Engineer: How does an antibody grip a surface where acidic side chains, which favor water, lie among hydrophobic ones that favor burial? That is the problem at this site on a DUF6878 domain-containing protein from Alphaproteobacteria.

The target sequence is: MTNPSDSSATDSCQSDWEAKRAAQEQLHAELQPLNKAALFDALAVARVTHVVVSFDGYGDSGQIENVEVKAGETVVVMPEAMIEVAEAVWDQPAPNRTTISVADEIDRLVYDLLTDTHCGWENNDGAYGDFTFDVAERTITLDYNERYTASENYTHTF

The starting antibody Fv is: VH: EVQLVQSGAEVKKPGESLKISCKGSGYSIRRPYVGWVRQMPGKGLEWMGIINLGDSNTRYSPSFQGQVTISADKSISTAYLQWSSLKASDTAMYYCARFIFSFATGYYLDYWGQGTLVTVSS VL: QSVLTQPPSVSGAPGQRVTISCTGSSSNIGAGQSVHWYQQLPGTAPKLLIYGNNKRPSGVPDRFSGSKSGTSASLAITGLQSEDEADYYCQSSDVSTRQLVFGGGTKLTVL

The two are predicted to dock like this:
């Protein structure tokens, strides 16, 4: 990575903001695995083996359509456990630390992962899919389906 | 500790331009949304539009599309609401608010600015 | 006219229970969209009171509660106090228009 611009006063103000943004994105990248681990630890303590989050995004009104929680083959209720998570915020180097429910962290993590992999997923025709949390493997798998509109042209002469 | 601080009250004449501001702090870096709400004197709340401070994508209520411009300067965490030519009917209180999106709840407005009173009269 | 319908006013005596209704349609509340509530005290900005149908942010007393059924939602206030005198707005999303929608507001008077 080279230094593309570093001598202008305007460039200096822009570069300062970009450096702050990059630092916060790096902090987020460091925090996300820790928050994910806290979530999986809480799910394991609750003896949950799988969580499947089905979503259907349509414009800015996307919705989780179903959340299924399993202990082995048995469908169970979402644990009410609380976990501590940390989040990068603008305008400070230290993260905000909060205590939230397992359900809330699942929602936040699903949103972050979808945004990271399919930016703009909610636009126009939207998308739908499933996130599968495997507690034993500590993995999250996204099955993503994008909608689109297409046209076919036909010309006839009589 | 999210805070939204709006620019001060404005007294304007019809035909003048105006740009009011909303400076935010304490935002999560993950998809910070700010939007604008109008409240005409003695009336209810009307959604005007929303901007994502991260990528500057905007969406307007149809009632306000083409009537105002919503913009941002993400380097100072500030959203703007702008008129090119004010009308007397633009007299209202204008609030900015942080919009939170969740798959479970959709959008809601968890922190509000103090409001900017705009008065347009000859 | 607002997309969500609220009564223009309600009243109650101190200590009583009041409810405020919010009626939508199959394209918003009836489509499974959540309902949120805001309190606007006289001369102040609105404040989030209830989100996600029935969740209270920190600092909101438990005498405020929300519920949703079918195409309608309700805000209930128990143990009514004089400082509850305010305007109350419901808000949801409309999937057909892709709009955030507000109710027309309800003025609560404490007698």
């Amino acid at each position: 990575m080279t230094n593309p611009s570093d001598s202008s006063a305007t460039d200096s103000c822009q570069s300062d903001w970009e450096a702050k943004r990059a630092a916060q994105e790096q902090l987020h990248a460091e925090l996300q695995p820790l928050n994910k681990a806290a979530l999986f630890d809480a799910l394991a303590v609750a003896r949950v083996t799988h969580v499947v989050v089905s979503f259907d995004g349509y414009g800015d009104s996307g919705q989780i359509e179903n959340v299924e929680v399993k202990a082995g083959e048995t469908v169970v209720v979402m644990p009410e456990a609380m976990i501590e998570v940390a989040e990068a915020v603008w305008d400070q180097p230290a993260p905000n630390r909060t205590t939230i429910s397992v359900a809330d962290e699942i929602d936040r993590l699903v949103y972050d992962l979808l945004t990271d992999t399919h930016c703009g997923w909610e636009n126009n025709d939207g998308a739908y899919g499933d996130f599968t949390f495997d507690v034993a493997e500590r993995t999250i798998t996204l099955d993503y389906n994008e909608r689109y509109t297409a046209s076919e042209n036909y010309t006839h002469t009589f | 500790e999210v805070q939204l601080v709006q620019s001060g009250a404005e007294v304007k004449k019809p035909g003048e331009s105006l740009k009011i501001s909303c400076k935010g702090s304490g935002y999560s870096i993950r998809r910070p949304y700010v939007g604008w709400v109008r409240q005409m004197p003695g009336k209810g709340l009307e959604w005007m539009g929303i901007i994502n401070l991260g990528d500057s994508n905007t969406r307007y209520s149809p009632s306000f599309q083409g009537q105002v411009t919503i913009s941002a300067d993400k380097s100072i965490s500030t959203a703007y609401l702008q008129w090119s030519s004010l009308k007397a009917s633009d007299t209202a209180m204008y609030y900015c608010a942080r919009f939170i999106f969740s798959f479970a709840t959709g959008y809601y407005l968890d922190y509000w600015g103090q409001g900017t009173l705009v008065t347009v009269s000859s | 006219q607002s997309v969500l319908t609220q009564p223009p006013s309600v009243s109650g005596a101190p200590g009583q229970r009041v409810t405020i209704s919010c009626t939508g349609s199959s394209s918003n509340i009836g489509a499974g969209q959540s309902v949120h509530w805001y309190q606007q005290l006289p001369g102040t900005a609105p404040k989030l009171l209830i989100y996600g149908n029935n969740k209270r942010p920190s600092g909101v007393p438990d005498r405020f509660s929300g519920s949703k059924s079918g195409t309608s939602a309700s805000l209930a206030i128990t143990g009514l106090q004089s400082e509850d005198e305010a305007d109350y707005y419901c808000q949801s999303s409309d999937v057909s228009t892709r709009q955030l929608v507000f109710g027309g507001g309800t003025k609560l008077t404490v007698l």

Analyst: All the structures and binding effects we discuss are computed, not measured. HC and LC mark the antibody's heavy and light chains, and numbering runs sequentially along each chain. Each mutant is compared with the template, the best design so far.

Engineer: What does HC Tyr33Trp do?

Analyst: This CDR-H1 tyrosine hydrogen-bonds to target Tyr111. The mutant scores below the template and has no reliable pose. The larger indole probably cannot reproduce the hydroxyl's bond.

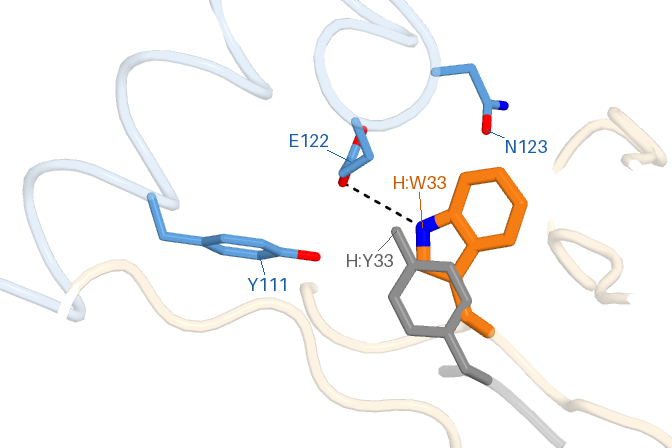
HC Tyr33Trp with target Tyr111, Glu122 and Asn123, showing the old side chain in gray, the new one in orange and target residues in blue. Throughout, dashed lines are the polar contacts of just the one model drawn; the description keeps to bonds found in a majority of the models.

Engineer: And HC Ala104Leu, in CDR-H3?

Analyst: The alanine's backbone hydrogen-bonds to target Asp107. Predicted affinity rises, and this becomes the template. Leucine keeps that bond and rests against target Ala103 and Asp107, probably covering surface that a methyl group cannot reach.

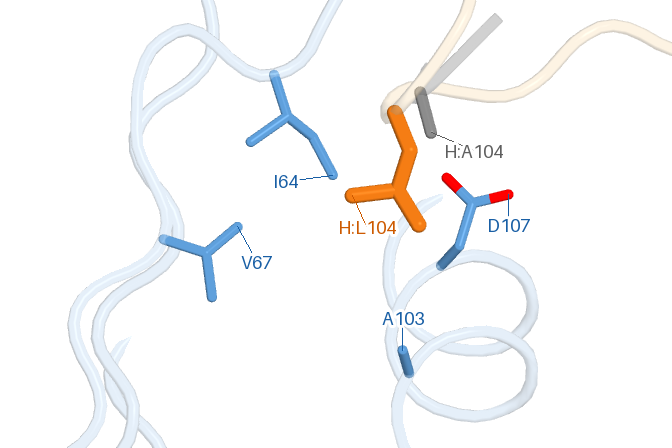
HC Ala104Leu with target Ile64, Val67, Ala103 and Asp107.

Engineer: What about HC Gly26Lys?

Analyst: This CDR-H1 glycine bonds through its backbone to target Asp91. The mutant scores far below the template, with no dependable placement. A long, charged side chain may be hard to accommodate here, even beside an acid.

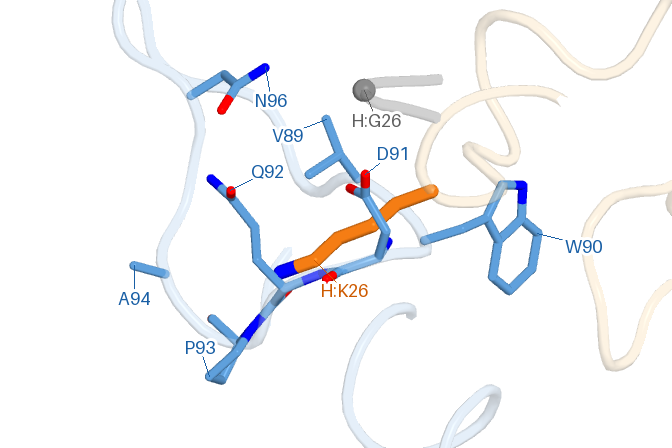
HC Gly26Lys laid onto the template's pose, near target Val89, Trp90 and Asp91.

Engineer: Next door, how does HC Tyr27Asp fare?

Analyst: The tyrosine shares a backbone-to-backbone hydrogen bond with target Trp90. Predicted affinity is about the same, so the template stays. Aspartate keeps the bond, suggesting that the main chain matters more here than the ring.

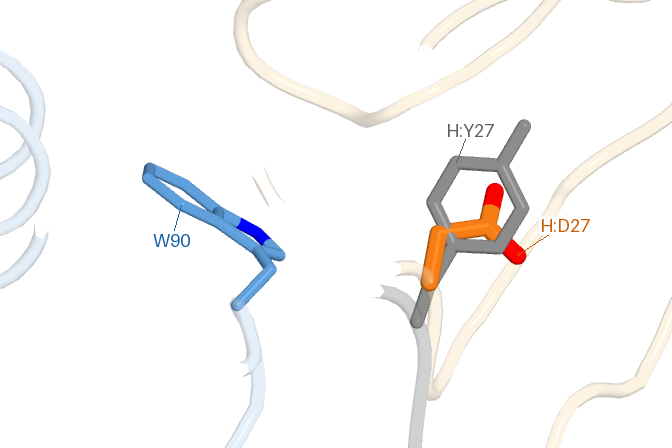
HC Tyr27Asp beside target Trp90.

Engineer: What happens with HC Arg59Asn?

Analyst: This CDR-H2 arginine lies against target Asp60 and forms a salt bridge with it. Predicted affinity falls steeply, and the pose is uncertain. Asparagine is shorter and neutral, so it likely removes a charge pair this template relies on.

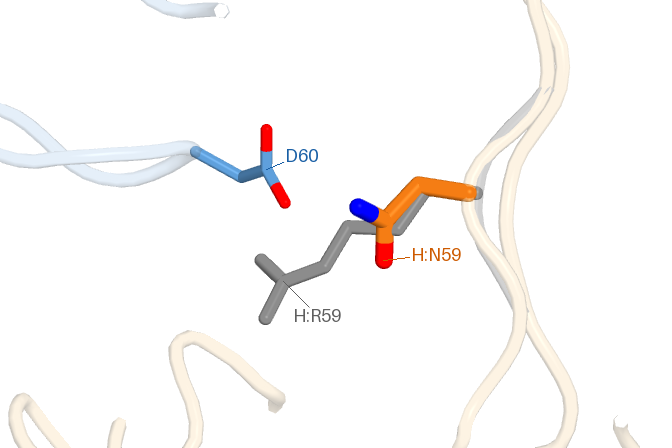
HC Arg59Asn overlaid on the template's pose, beside target Asp60.

Engineer: And on the light chain, LC Arg98Tyr?

Analyst: The arginine, in CDR-L3, leans on target Tyr58. This mutant lands far below the template, without a trustworthy pose. A rigid, neutral ring may suit this acidic target loop less than a flexible, positive side chain does.

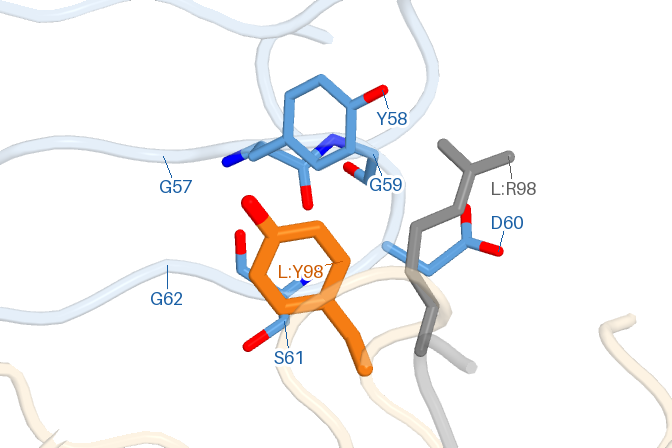
LC Arg98Tyr laid onto the template's pose, near target Tyr58, Gly59 and Asp60.

Engineer: What if HC Gly26Val and HC Arg30Pro come together?

Analyst: The glycine has its backbone bond to target Asp91. The arginine, also in CDR-H1, forms salt bridges with target Glu25, Asp112 and Asp116 and hydrogen-bonds to target His28. The pair scores far below the template, and no clear pose emerges. Proline removes the charge and restricts the backbone, while valine adds branching, but neither swap can be blamed alone.

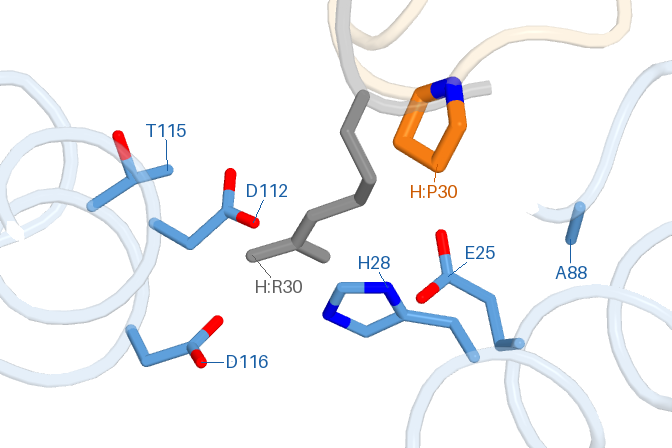
HC Arg30Pro overlaid on the template's pose, with target Glu25, His28, Asp112 and Asp116.

Engineer: How about HC Gly54Glu?

Analyst: This CDR-H2 glycine has no lasting contact with the target. Predicted affinity falls sharply, leaving the binding geometry unresolved. The contacts don't explain it, though the loop may need glycine's small size or flexibility.

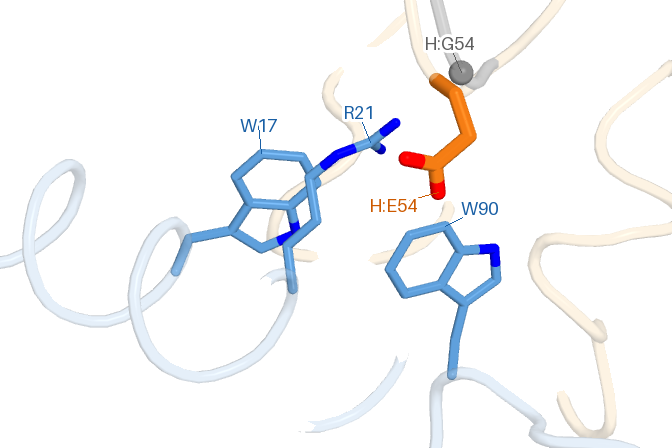
HC Gly54Glu laid onto the template's pose, with target Trp17, Arg21 and Trp90.

Engineer: What does HC Tyr107Leu give?

Analyst: This CDR-H3 tyrosine only grazes target Asp60. The mutant scores far below the template and cannot be placed reliably. So slight a contact hardly accounts for that, but a purely hydrophobic side chain may sit poorly by this polar loop.

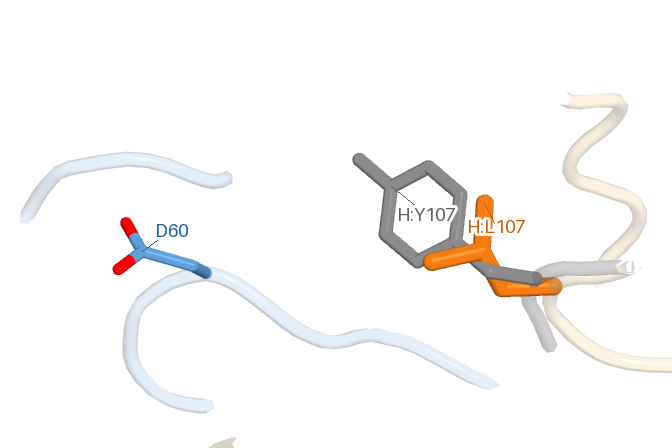
HC Tyr107Leu overlaid on the template's pose, near target Asp60.

Engineer: And HC Tyr33Val with LC Arg98Leu?

Analyst: In this template the tyrosine hydrogen-bonds to target Tyr111 and Glu122, and the arginine touches target Tyr58. Predicted affinity falls a long way, with no convincing pose. Both swaps remove polar groups, and either or both could be responsible.

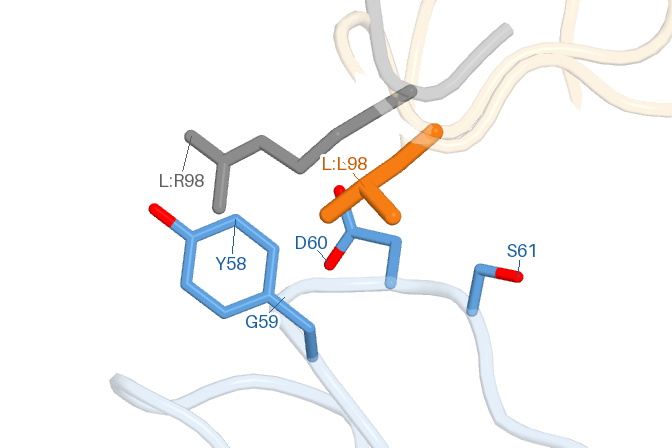
LC Arg98Leu laid onto the template's pose, near target Tyr58, Gly59 and Asp60.

Engineer: What comes of HC Thr105Phe?

Analyst: This CDR-H3 threonine makes no consistent target contact. The mutant scores above the template and replaces it, carrying HC Leu104 along. The ring lies against target Ala103, Asp104 and Asp107, and the pose shifts. HC Leu104 now reaches target Val53, while HC Arg59 loses its salt bridge to target Asp60. The added packing along the target helix plausibly outweighs that loss.

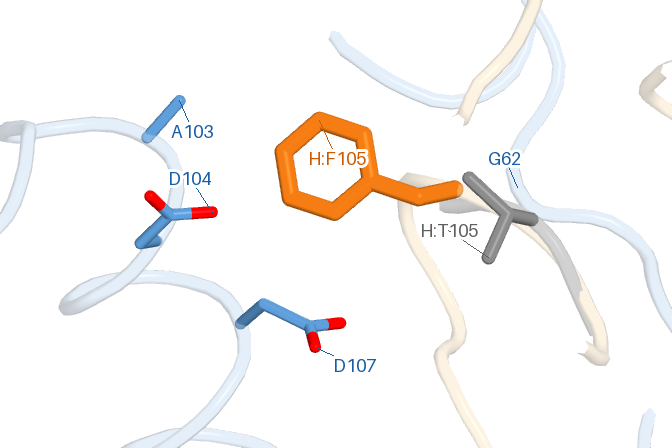
HC Thr105Phe with target Ala103, Asp104 and Asp107.

Engineer: How does LC Gln33Glu compare?

Analyst: The glutamine, in CDR-L1, now sits against target Asp60. Predicted affinity falls heavily, and the pose is in doubt. Glutamate has nearly the same shape, so repulsion between the two acids is the likely cause.

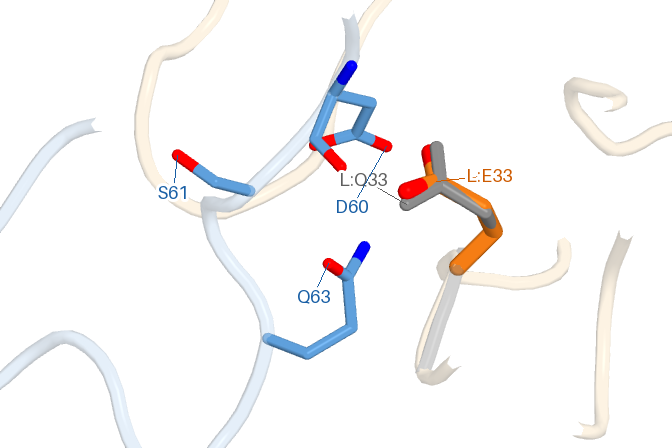
LC Gln33Glu overlaid on the template's pose, with target Asp60, Ser61 and Gln63.

Engineer: And LC Arg98Lys?

Analyst: The arginine still rests on target Tyr58. The mutant scores about level with the template and is not kept. Lysine touches target Asp60 instead. Set beside the tyrosine and leucine mutants, this suggests that a flexible positive side chain matters more than the exact contact.

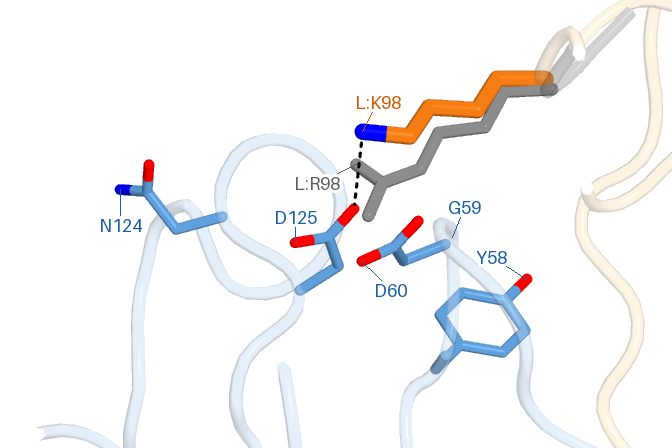
LC Arg98Lys with target Tyr58, Asp60 and Asp125.

Engineer: What about HC Phe103Leu?

Analyst: This CDR-H3 ring sits among target Phe55, Val110, Tyr111, Leu114 and Trp121, and its backbone bonds to target Gly62 and Asp107. Predicted affinity rises, making this the template. Leucine gives up target Tyr111 and Gly62 but keeps the rest. Elsewhere, HC Arg31 gains a salt bridge to target Asp112, though it also nears the like charge of target Arg108. The smaller side chain may fit the hydrophobic pocket with less strain.

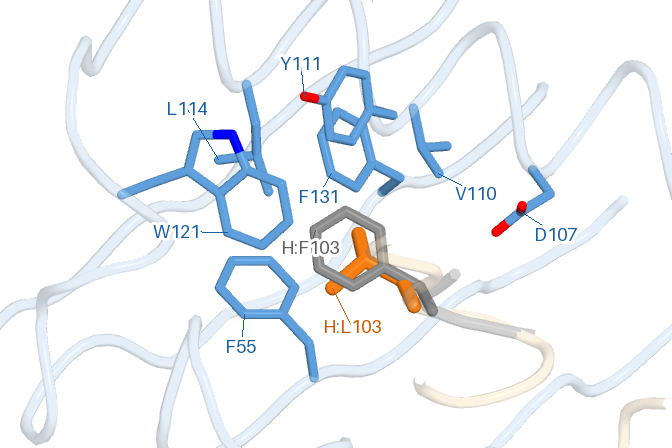
HC Phe103Leu among target Phe55, Val110, Tyr111, Leu114 and Trp121.

Engineer: How do HC Gly26Asn and HC Tyr107Asn do together?

Analyst: By now the glycine only brushes target Val89 and Asp91, while the tyrosine hydrogen-bonds to the backbone of target Tyr58, Gly59 and Asp60. The mutant scores above the template, and both swaps are kept. HC Asn26 makes a backbone bond to target Asp91, HC Asn107 has no stable contact, and HC Leu104 regains target Ala103.

Neither swap can take the credit alone. Glycine and tyrosine are evidently not essential in this template. Small, neutral, polar residues may suit both positions, although the earlier swaps there belong to a different template and pose.

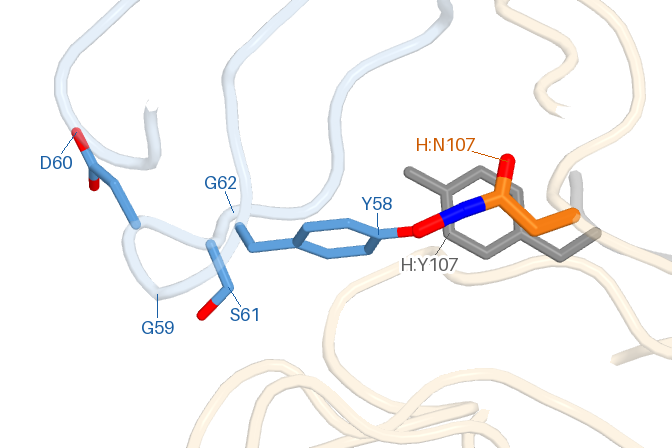
HC Tyr107Asn with target Tyr58, Gly59 and Asp60.

Engineer: And HC Leu104Ile?

Analyst: The leucine contacts target Val53, Val67, Ala103, Ile106 and Asp107. Predicted affinity holds roughly steady, so leucine stays. Isoleucine keeps the backbone bond to target Asp107, loses target Ala103 and adds a backbone bond with target Ile64. The two isomers seem to fill this patch comparably.

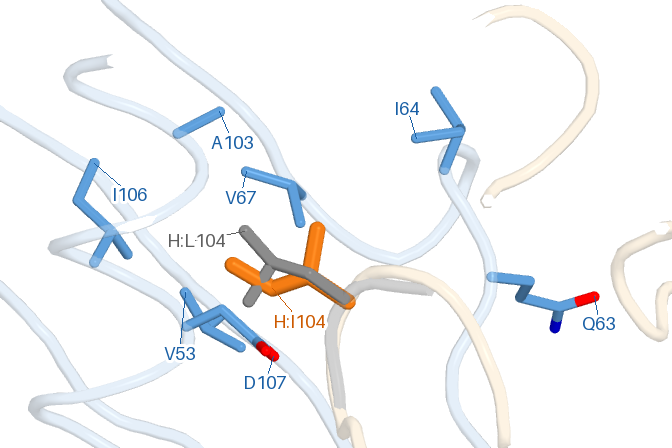
HC Leu104Ile with target Val53, Ile64, Val67, Ile106 and Asp107.

Engineer: Which design ranks highest overall?

Analyst: The one carrying HC Gly26Asn, Phe103Leu, Ala104Leu, Thr105Phe and Tyr107Asn. It scores far above the start, and its interface is predicted with confidence.

Its sequence is: VH: EVQLVQSGAEVKKPGESLKISCKGSNYSIRRPYVGWVRQMPGKGLEWMGIINLGDSNTRYSPSFQGQVTISADKSISTAYLQWSSLKASDTAMYYCARFIFSLLFGNYLDYWGQGTLVTVSS VL: QSVLTQPPSVSGAPGQRVTISCTGSSSNIGAGQSVHWYQQLPGTAPKLLIYGNNKRPSGVPDRFSGSKSGTSASLAITGLQSEDEADYYCQSSDVSTRQLVFGGGTKLTVL

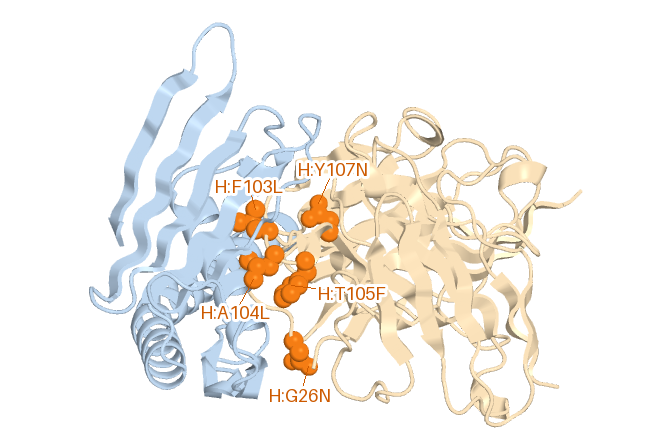
The whole final complex, with the target in pale blue, the binder in pale orange and side chains that differ from the start as orange spheres.

Engineer: So what does this target want from a binder?

Analyst: The predictions favor three hydrophobic residues in a row in CDR-H3. HC Leu103 fills the pocket by target Phe55 and Trp121, leucine or isoleucine at HC 104 covers target Val53, Val67 and Ile106, and HC Phe105 lies on the helix. Target Asp107, the acid in their midst, takes hydrogen bonds from HC Ser102 and the loop's backbone.

CDR-H1 supplies the other main grip in the model. HC Tyr27 and Ile29 pair with the backbone of target Trp90 and Ala88, HC Arg30 meets three acids, and HC Tyr33 bonds to target Glu122. Toward the edges, the predictions favor arginine or lysine at LC 98 and, as a pair, asparagines at HC 26 and 107.

They disfavor glutamate at LC 33 or HC 54, lysine at HC 26, tryptophan at HC 33, leucine at HC 107 and tyrosine at LC 98. They also argue against removing an arginine while it is paired with one of the target's acids.